# Designing an antibody against a charged helical face of a phasin family protein

The target is a phasin family protein from Candidatus Thiosymbion oneisti, possibly one domain of it. Phasins are best known as proteins that coat the storage granules of bacteria.

Target sequence: MNAEKNFDMTKEMGGKAMENVHKLAELNMETLKEIISSQMETVEFVMDQAKRQMELATKVKDFKGLKDLQATVAKETGDRLMDDAKKGMERMSGIRDKYVTFVKEATSSLKSSAN

The chosen site lies almost entirely on helices, and it is crowded with charge. Lysines and arginines (Arg52, Lys59, Lys64, Arg80, Lys86, Lys87) sit among acids (Glu41, Glu55, Asp68, Glu76, Asp83, Asp84). Between them lie a few small or greasy residues, including Leu56, Val60, Leu69, Ala71 and Thr72. A binder here has to match charges of both signs, avoid setting like against like, and find enough nonpolar surface to bury.

The binder is an antibody Fv, a heavy-chain and a light-chain variable domain, each numbered sequentially from its first residue.

Starting sequence: VH: EVQLVESGGGLVQPGGSLRLSCAASGFTGYYSMTHWVRQAPGKGLEWVAGIKPSYGDTYYADSVKGRFTISADTSKNTAYLQMNSLRAEDTAVYYCARTRGSYSYPLAYWGQGTLVTVSS VL: DIQMTQSPSSLSASVGDRVTITCRASQDILAYLAWYQQKPGKAPKLLISWAVLDSSGVPSRFSGSGSGTDFTLTISSLQPEDFATYYCQQSYKPPLTFGQGTKVEIK

A model of the two together, with the target as the first chain:
């Protein structure tokens, strides 16, 4: 009967919609974990650099050594920040791709149910 | 704890090929470079190749450029050294080593080495 | 390429002696200098980083100094277990060249 068939199609679409909501929630949680982890890595680097600068300052014995040490720390920090920026862009592109894939799969899932 | 384990060494004839692997456990971070350093019998240390984990930028000693290829599979935490057109002077213990954090930081982690012998 | 020259190539010293090994770079490498110890049949071990920083677990008798082009590794009181070959290495830019090594023998 048409009413019974329409009810079954509506139930199937609701089930797939709920599945897509769960998949999105999982994707959001993984994205949040990845972002938080990245921020904690940056905090750790800044803290470690501060420790290194203090430790190195206690070992420097002359002005030339201090100048070369400061230049070394500046170069190391600059190189690390540049590399972090490149990795950050790669990470954001990967996150975007995951969301794009989810949208494509979710849309396809609902279209299949409507048939 | 970080551990590096090399494998793939052995005896090979001149002109032959070998592929070395360096499997890491206890991970050294996104910023760690992987390097290969070799030591011929009775000789000093010679840097061979290095790779950045991001973007795969590679660097080679002139003595191996064009013959050796370094690569990495970050999902397996493993680096490789493909050695082609091997010569007798390539005979050495090959060490895998990694920097800690910054790729300009010294080689903090070393494997125990794998012997490559190139002989008829 | 940056050439690293160690001096001396070898030395003999008694337990308790102060030992000094020098390393010279062919160009300014700021403080990008590391020292390694290698015992026969073993992998190298990092002793000193950034010219002056002790690596974890390294005895306090080992110290590094210098910057720019001239660097020194000092062992303040040589011990029997310090019999090894010592290498400097620049980490300023590839190729990451090593010095030729300094063999330390105990009399």
């Amino acid at each position: 009967m048409n009413a019974e068939k329409n009810f079954d199609m509506t139930k199937e679409m609701g089930g797939k919609a709920m599945e897509n909501v769960h998949k999105l929630a999982e994707l959001n949680m993984e994205t949040l974990k990845e972002i938080i982890s990245s921020q904690m890595e940056t905090v750790e680097f800044v803290m470690d650099q501060a420790k290194r600068q203090m430790e190195l300052a206690t070992k420097v014995k002359d002005f030339k050594g201090l100048k070369d040490l400061q230049a070394t720390v500046a170069k190391e920090t600059g190189d690390r920040l540049m590399d972090d920026a490149k990795k950050g862009m790669e990470r954001m592109s990967g996150i975007r791709d995951k969301y794009v894939t989810f949208v494509k799969e979710a849309t396809s899932s609902l279209k299949s149910s409507a048939n | 704890e970080v551990q590096l384990v090399e494998s793939g060494g052995g005896l090979v004839q001149p002109g032959g090929s070998l592929r070395l692997s360096c499997a890491a456990s206890g991970f050294t971070g996104y910023y760690s470079m992987t390097h290969w350093v070799r030591q011929a019998p009775g000789k000093g240390l010679e840097w061979v190749a290095g790779i950045k984990p991001s973007y795969g930028d590679t660097y080679y000693a002139d003595s191996v450029k064009g013959r050796f290829t370094i690569s990495a599979d970050t999902s397996k935490n493993t680096a490789y050294l493909q050695m082609n057109s091997l010569r007798a002077e390539d005979t050495a213990v090959y060490y895998c080593a990694r920097t800690r954090g910054s790729y300009s930081y010294p080689l903090a982690y070393w494997g125990q080495g794998t012997l490559v012998t190139v002989s008829s | 390429d940056i050439q690293m020259t160690q001096s001396p190539s070898s030395l003999s010293a008694s337990v308790g002696d102060r030992v000094t090994i020098t390393c010279r770079a062919s160009q300014d490498i700021l403080a990008y200098l590391a020292w390694y110890q290698q015992k026969p049949g073993k992998a190298p071990k990092l002793l000193i980083s950034w010219a002056v920083l002790d690596s974890s677990g390294v005895p306090s008798r080992f110290s590094g100094s210098g910057s720019g082009t001239d660097f020194t590794l000092t062992i303040s009181s040589l011990q029997p277990e310090d019999f090894a070959t010592y290498y400097c290495q620049q980490s300023y830019k590839p190729p990451l060249t090593f010095g030729q090594g300094t063999k330390v023998e105990i009399k």

Every structure, gain, loss and tie described here is a computed estimate, not a laboratory measurement. For the starting design, the modelling does not settle on a trustworthy placement against the target, so the first rounds have no reliable contacts to reason from. Each round tests one change on the current lead.

## Light-chain p.Leu30Ser

Given light-chain p.Leu30Ser, the variant is expected to fall short of the current lead in binding the target. The starting design stays in place. Position 30 is in the first light-chain loop, CDR-L1, and the change swaps a large greasy side chain for a small polar one. Neither version has a dependable pose, so no contact accounts for the drop. Loss of nonpolar surface is a plausible reason, but only an inference.

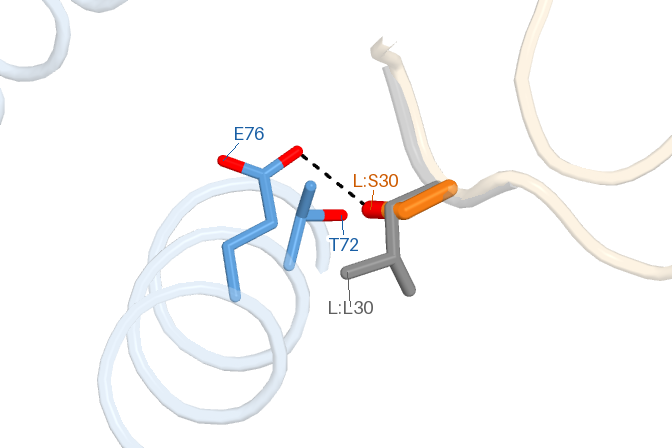
Close-up of light-chain p.Leu30Ser, new side chain in orange and old one in gray, with the old binder laid onto the new pose and target Thr72 and Glu76 in blue. In every panel, a dashed line is a polar contact in that particular model; the text goes by what most predictions agree on, which may be fewer bonds.

## Heavy-chain p.Tyr55Arg

Relative to the current lead, heavy-chain p.Tyr55Arg leaves the predicted association with the target essentially unaltered, so it is not carried forward. The residue sits in the second heavy-chain loop, CDR-H2. The change trades an aromatic ring for a long, positively charged chain, a real gamble on a surface that offers both acids and lysines. With no reliable pose before or after, the contacts cannot say whether attraction and repulsion cancel or the side chain simply matters little.

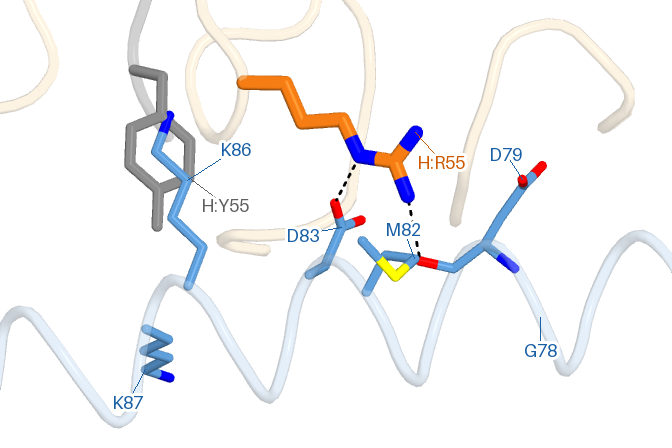
Close-up of heavy-chain p.Tyr55Arg with target Gly78, Asp79, Met82, Asp83, Lys86 and Lys87.

## Heavy-chain p.Ser54Leu

Scoring of heavy-chain p.Ser54Leu against the target places it about level with the current lead, and the starting design is kept. This is the neighboring CDR-H2 position, where a small polar serine becomes a bulky nonpolar leucine. Leucine pays off when it can bury itself against other greasy groups, but neither version is placed well enough to show whether it finds any. The tie remains unexplained.

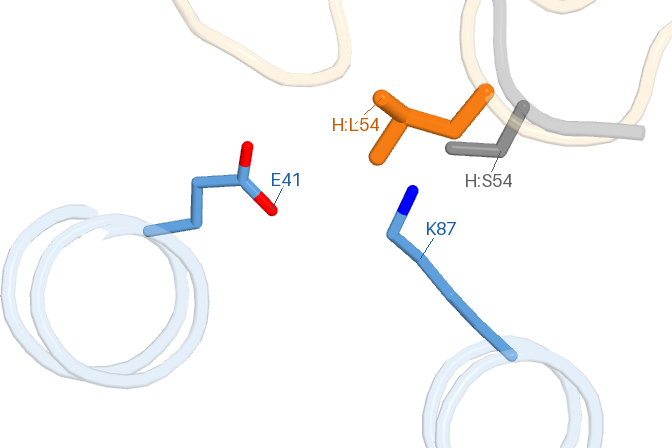
Close-up of heavy-chain p.Ser54Leu, the old binder laid onto the new pose, with target Glu41 and Lys87.

## Heavy-chain p.Ser54Asn

Given heavy-chain p.Ser54Asn, the variant is expected to roughly equal the current lead in binding the target. It is set aside. Asparagine keeps the position polar and uncharged while reaching farther than serine, so it could in principle hydrogen-bond with charged neighbors. No confident contact appears in either version. Two very different replacements at position 54, one greasy and one polar, have now left the prediction much where it was.

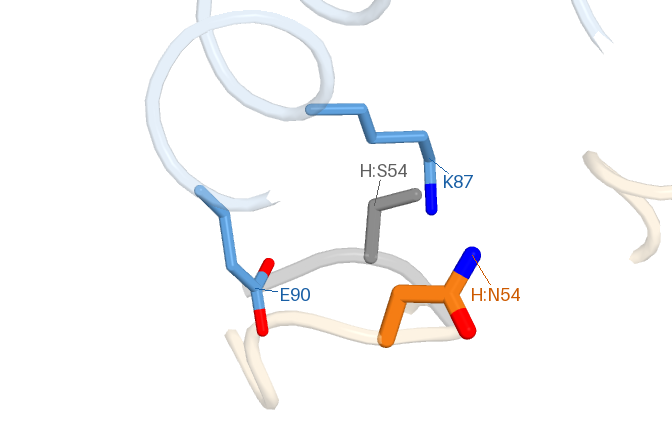
Close-up of heavy-chain p.Ser54Asn, the old binder laid onto the new pose, with target Lys87 and Glu90.

## Heavy-chain p.Tyr103Val

Relative to the current lead, heavy-chain p.Tyr103Val does not appreciably alter the predicted association with the target, and the starting design remains. Position 103 is in the third heavy-chain loop, CDR-H3. Valine is nonpolar like much of the tyrosine ring, but it is smaller and has no hydroxyl. Once again the pose is unreliable on both sides of the change, so the result does not reveal what the tyrosine was doing, if anything.

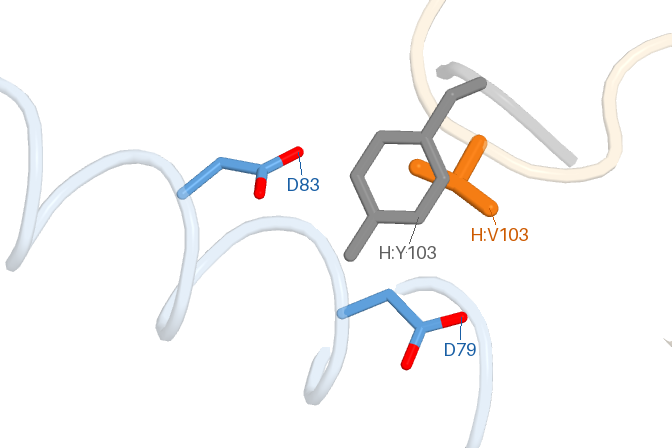
Close-up of heavy-chain p.Tyr103Val with target Asp79 and Asp83.

## Heavy-chain p.Tyr30Ser

Scoring of heavy-chain p.Tyr30Ser against the target places it above the current lead, a plain predicted gain, and it becomes the new lead. The residue is in the first heavy-chain loop, CDR-H1. The original tyrosine has no dependable contact, whereas the serine is modelled in a hydrogen bond with target Lys87. A small polar side chain may simply fit more easily than a bulky ring beside this charged surface.

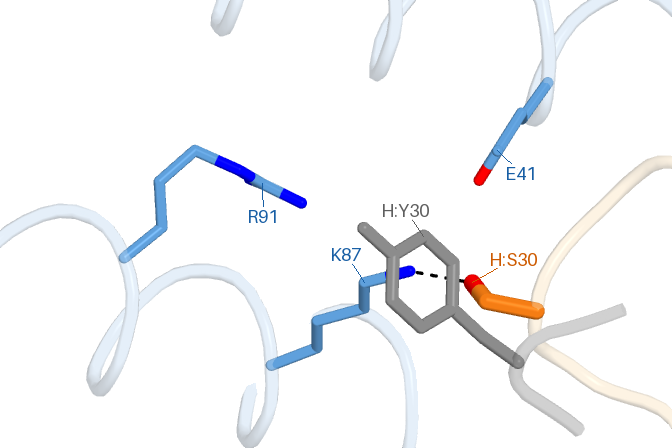
Close-up of heavy-chain p.Tyr30Ser with target Glu41, Lys87 and Arg91.

## Heavy-chain p.Tyr103Lys

Given heavy-chain p.Tyr103Lys, the variant is expected to fall short of the current lead in binding the target. The lead carrying heavy-chain Ser30 is retained. In that lead, Tyr103 rests against target Asp83; with lysine, the model no longer gives a confident pose. Charge alone would not predict this, since a positive lysine should suit an aspartate. The contacts show what is lost, but not why.

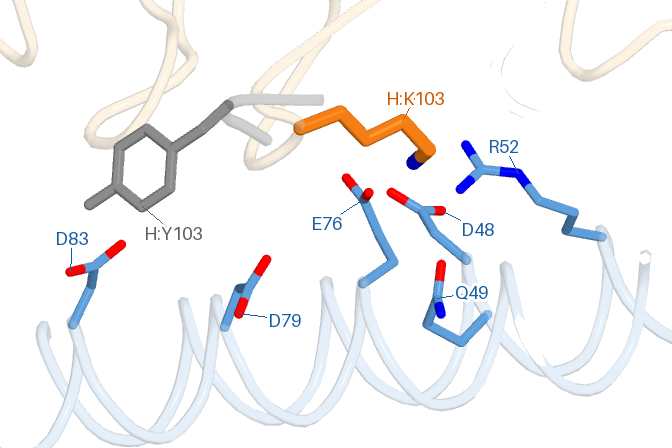
Close-up of heavy-chain p.Tyr103Lys, the variant laid onto the earlier design's pose, with target Asp48, Gln49, Arg52, Glu76, Asp79 and Asp83.

## Heavy-chain p.Tyr55Trp

Relative to the current lead, heavy-chain p.Tyr55Trp leaves the predicted association with the target about the same, and the tyrosine stays. The contacts can now be read: Tyr55 lies against target Lys86 and Lys87, while tryptophan lies against Asp83 and Lys87. Both are large aromatic side chains, and both cover the Lys87 side chain. That shared character probably explains why swapping one ring for the other changes so little.

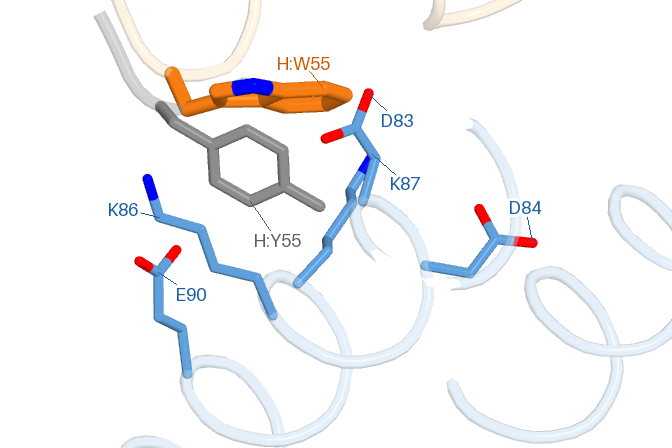
Close-up of heavy-chain p.Tyr55Trp with target Asp83, Asp84, Lys86, Lys87 and Glu90.

## Heavy-chain p.Asp57Glu

Scoring of heavy-chain p.Asp57Glu against the target places it about level with the current lead, so the aspartate is kept. This CDR-H2 residue forms a salt bridge with target Lys86, and the glutamate forms the same one. The negative charge survives and only the length of the side chain changes, which is a likely reason for the tie. Elsewhere in the variant's model, light-chain Asp28 comes close to target Asp68, an unhelpful meeting of two negative charges.

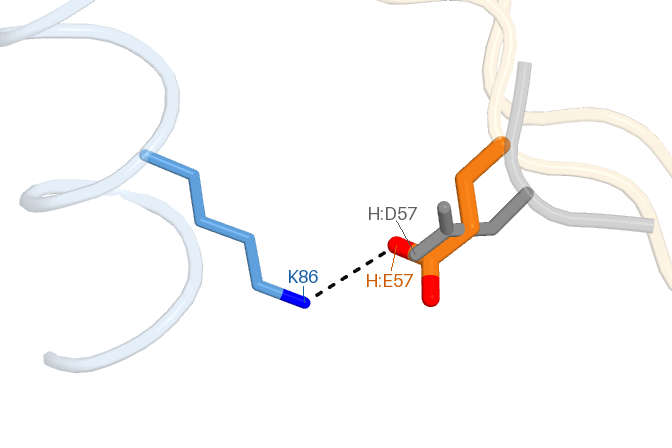
Close-up of heavy-chain p.Asp57Glu with target Lys86.

## Heavy-chain p.Tyr105Leu

Given heavy-chain p.Tyr105Leu, the variant is expected to roughly equal the current lead in binding the target, and it is not adopted. In CDR-H3, Tyr105 both hydrogen-bonds to target Arg52 and lies against it. Leucine cannot make that side-chain hydrogen bond but still covers the arginine. The retained packing may offset the lost bond. The light-chain Asp28 and target Asp68 pair is again close in this model.

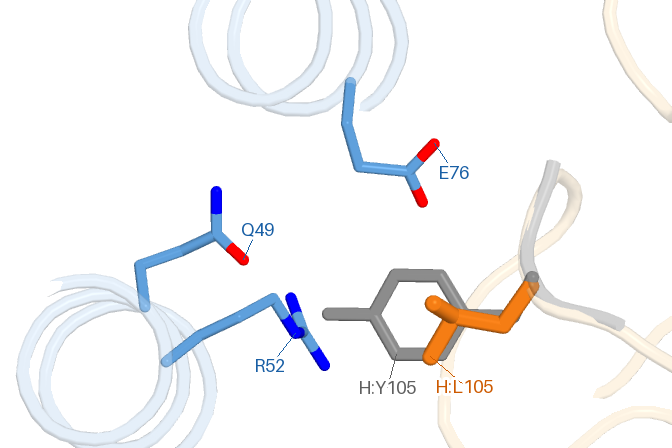
Close-up of heavy-chain p.Tyr105Leu with target Gln49, Arg52 and Glu76.

## Light-chain p.Val52Leu

Relative to the current lead, light-chain p.Val52Leu strengthens the predicted association with the target, a plain gain, and it is carried forward with heavy-chain Ser30. Position 52 is in the second light-chain loop, CDR-L2. Valine touches only target Lys59; the larger leucine covers Lys59 and also reaches Leu56. Extra nonpolar contact is the likely benefit. It outweighs two less welcome shifts in the model: light-chain Ala31 loses its contact with target Leu69, and light-chain Asp28 sits near target Asp68.

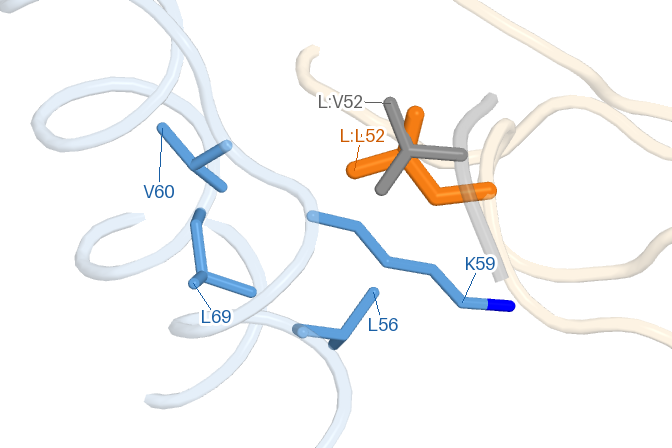
Close-up of light-chain p.Val52Leu with target Leu56, Lys59, Val60 and Leu69.

## Heavy-chain p.Ser30Ala

Scoring of heavy-chain p.Ser30Ala against the target places it below the current lead, so the serine stays. In the lead, Ser30 hydrogen-bonds through its side chain to target Glu41 and Lys87, and through its backbone to Glu41. Alanine is similar in size but has no hydroxyl, and it is left with only slight contact with those two residues. Nearby, heavy-chain Tyr31 loses its packing on target Asp83, and Tyr55 loses its hydrogen bond there. The missing hydroxyl is a reasonable explanation, though these wider losses may contribute.

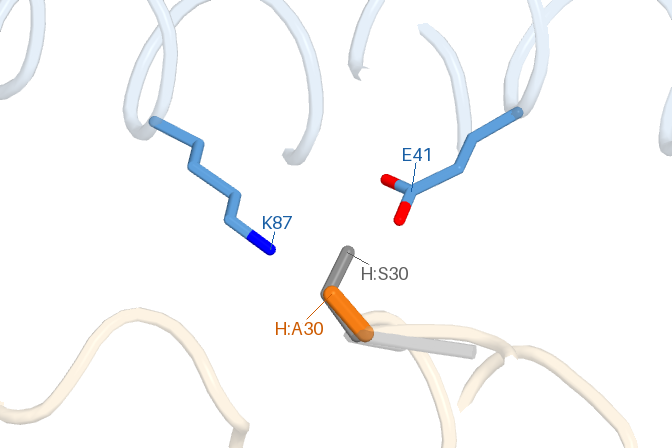
Close-up of heavy-chain p.Ser30Ala with target Glu41 and Lys87.

## Light-chain p.Ala31Leu

Given light-chain p.Ala31Leu, the variant is expected to surpass the current lead in binding the target by a large margin, and it becomes the new lead. In CDR-L1, Ala31 makes a backbone hydrogen bond to target Thr72 and touches that residue. Leucine keeps both and spreads over Leu56, Asp68 and Leu69 as well. Light-chain Trp50 gives up its contacts with Thr72 and Glu76, yet the prediction still improves greatly. Filling a nonpolar patch that alanine was too small to cover is the likely reason.

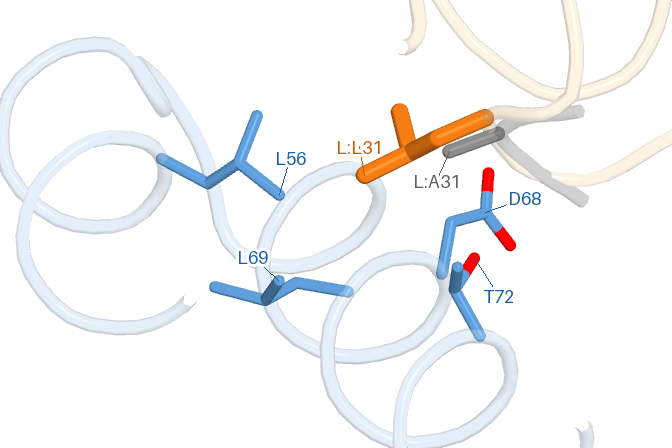
Close-up of light-chain p.Ala31Leu with target Leu56, Asp68, Leu69 and Thr72.

## Light-chain p.Asp54His

Relative to the current lead, light-chain p.Asp54His does not noticeably alter the predicted association with the target, and the aspartate remains. Asp54, in CDR-L2, makes only marginal contact with target Lys59, and histidine makes no steady contact at all. Since little was there to lose, a tie is unsurprising, even though a negative charge near a lysine looks attractive on paper.

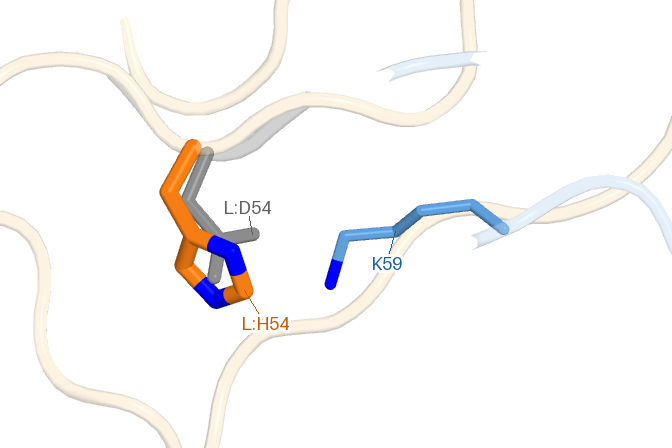
Close-up of light-chain p.Asp54His with target Lys59.

## The design that emerges

The overall best is the starting antibody with heavy-chain p.Tyr30Ser + light-chain p.Val52Leu + light-chain p.Ala31Leu. It is predicted to bind far better than the start, with a modelled interface of moderate confidence.

Final sequence: VH: EVQLVESGGGLVQPGGSLRLSCAASGFTGSYSMTHWVRQAPGKGLEWVAGIKPSYGDTYYADSVKGRFTISADTSKNTAYLQMNSLRAEDTAVYYCARTRGSYSYPLAYWGQGTLVTVSS VL: DIQMTQSPSSLSASVGDRVTITCRASQDILLYLAWYQQKPGKAPKLLISWALLDSSGVPSRFSGSGSGTDFTLTISSLQPEDFATYYCQQSYKPPLTFGQGTKVEIK

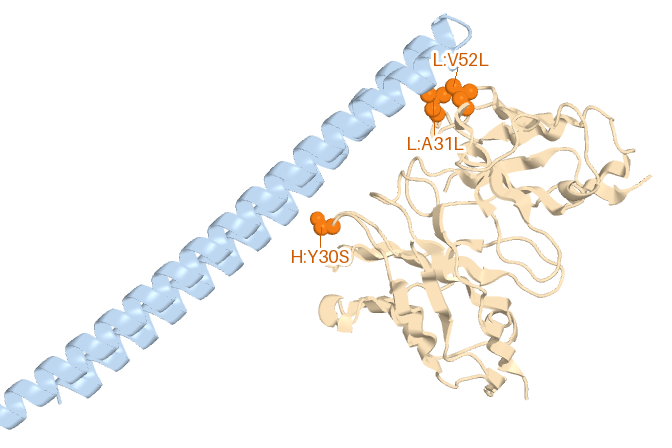
The whole final complex, target in pale blue and binder in pale orange, with the side chains that differ from the start as orange spheres.

## What this target wants from a binder

The predictions favor a division of labor. The light chain supplies greasy contact: Leu31 and Leu52 meet on target Leu56, with Leu31 also covering Leu69 and Leu52 covering Lys59. At both positions, a larger nonpolar side chain is predicted to beat a smaller one. Light-chain Leu30 touches target Ala71 in the final model, and the early loss with serine is consistent with keeping it nonpolar.

The heavy chain handles the charged side. Position 30 favors a small side chain with a hydroxyl, since serine is predicted to beat both tyrosine and alanine. Position 57 favors a negative charge facing target Lys86, with either acid serving. Position 55 accepts either large aromatic ring; arginine also tied there, but only before a reliable pose existed. In the final model, heavy-chain Lys52 pairs with target Asp83, a sensible match that no round tested.

The clearest change to avoid is lysine at heavy-chain position 103, although the reason is unclear and valine tied in the starting design. Heavy-chain positions 54 and 105 and light-chain position 54 look tolerant of the replacements tried, so they offer little evidence for further gain. Light-chain Asp28, still close to target Asp68 in the final model, is an untested liability: general charge chemistry argues against placing a negative side chain there.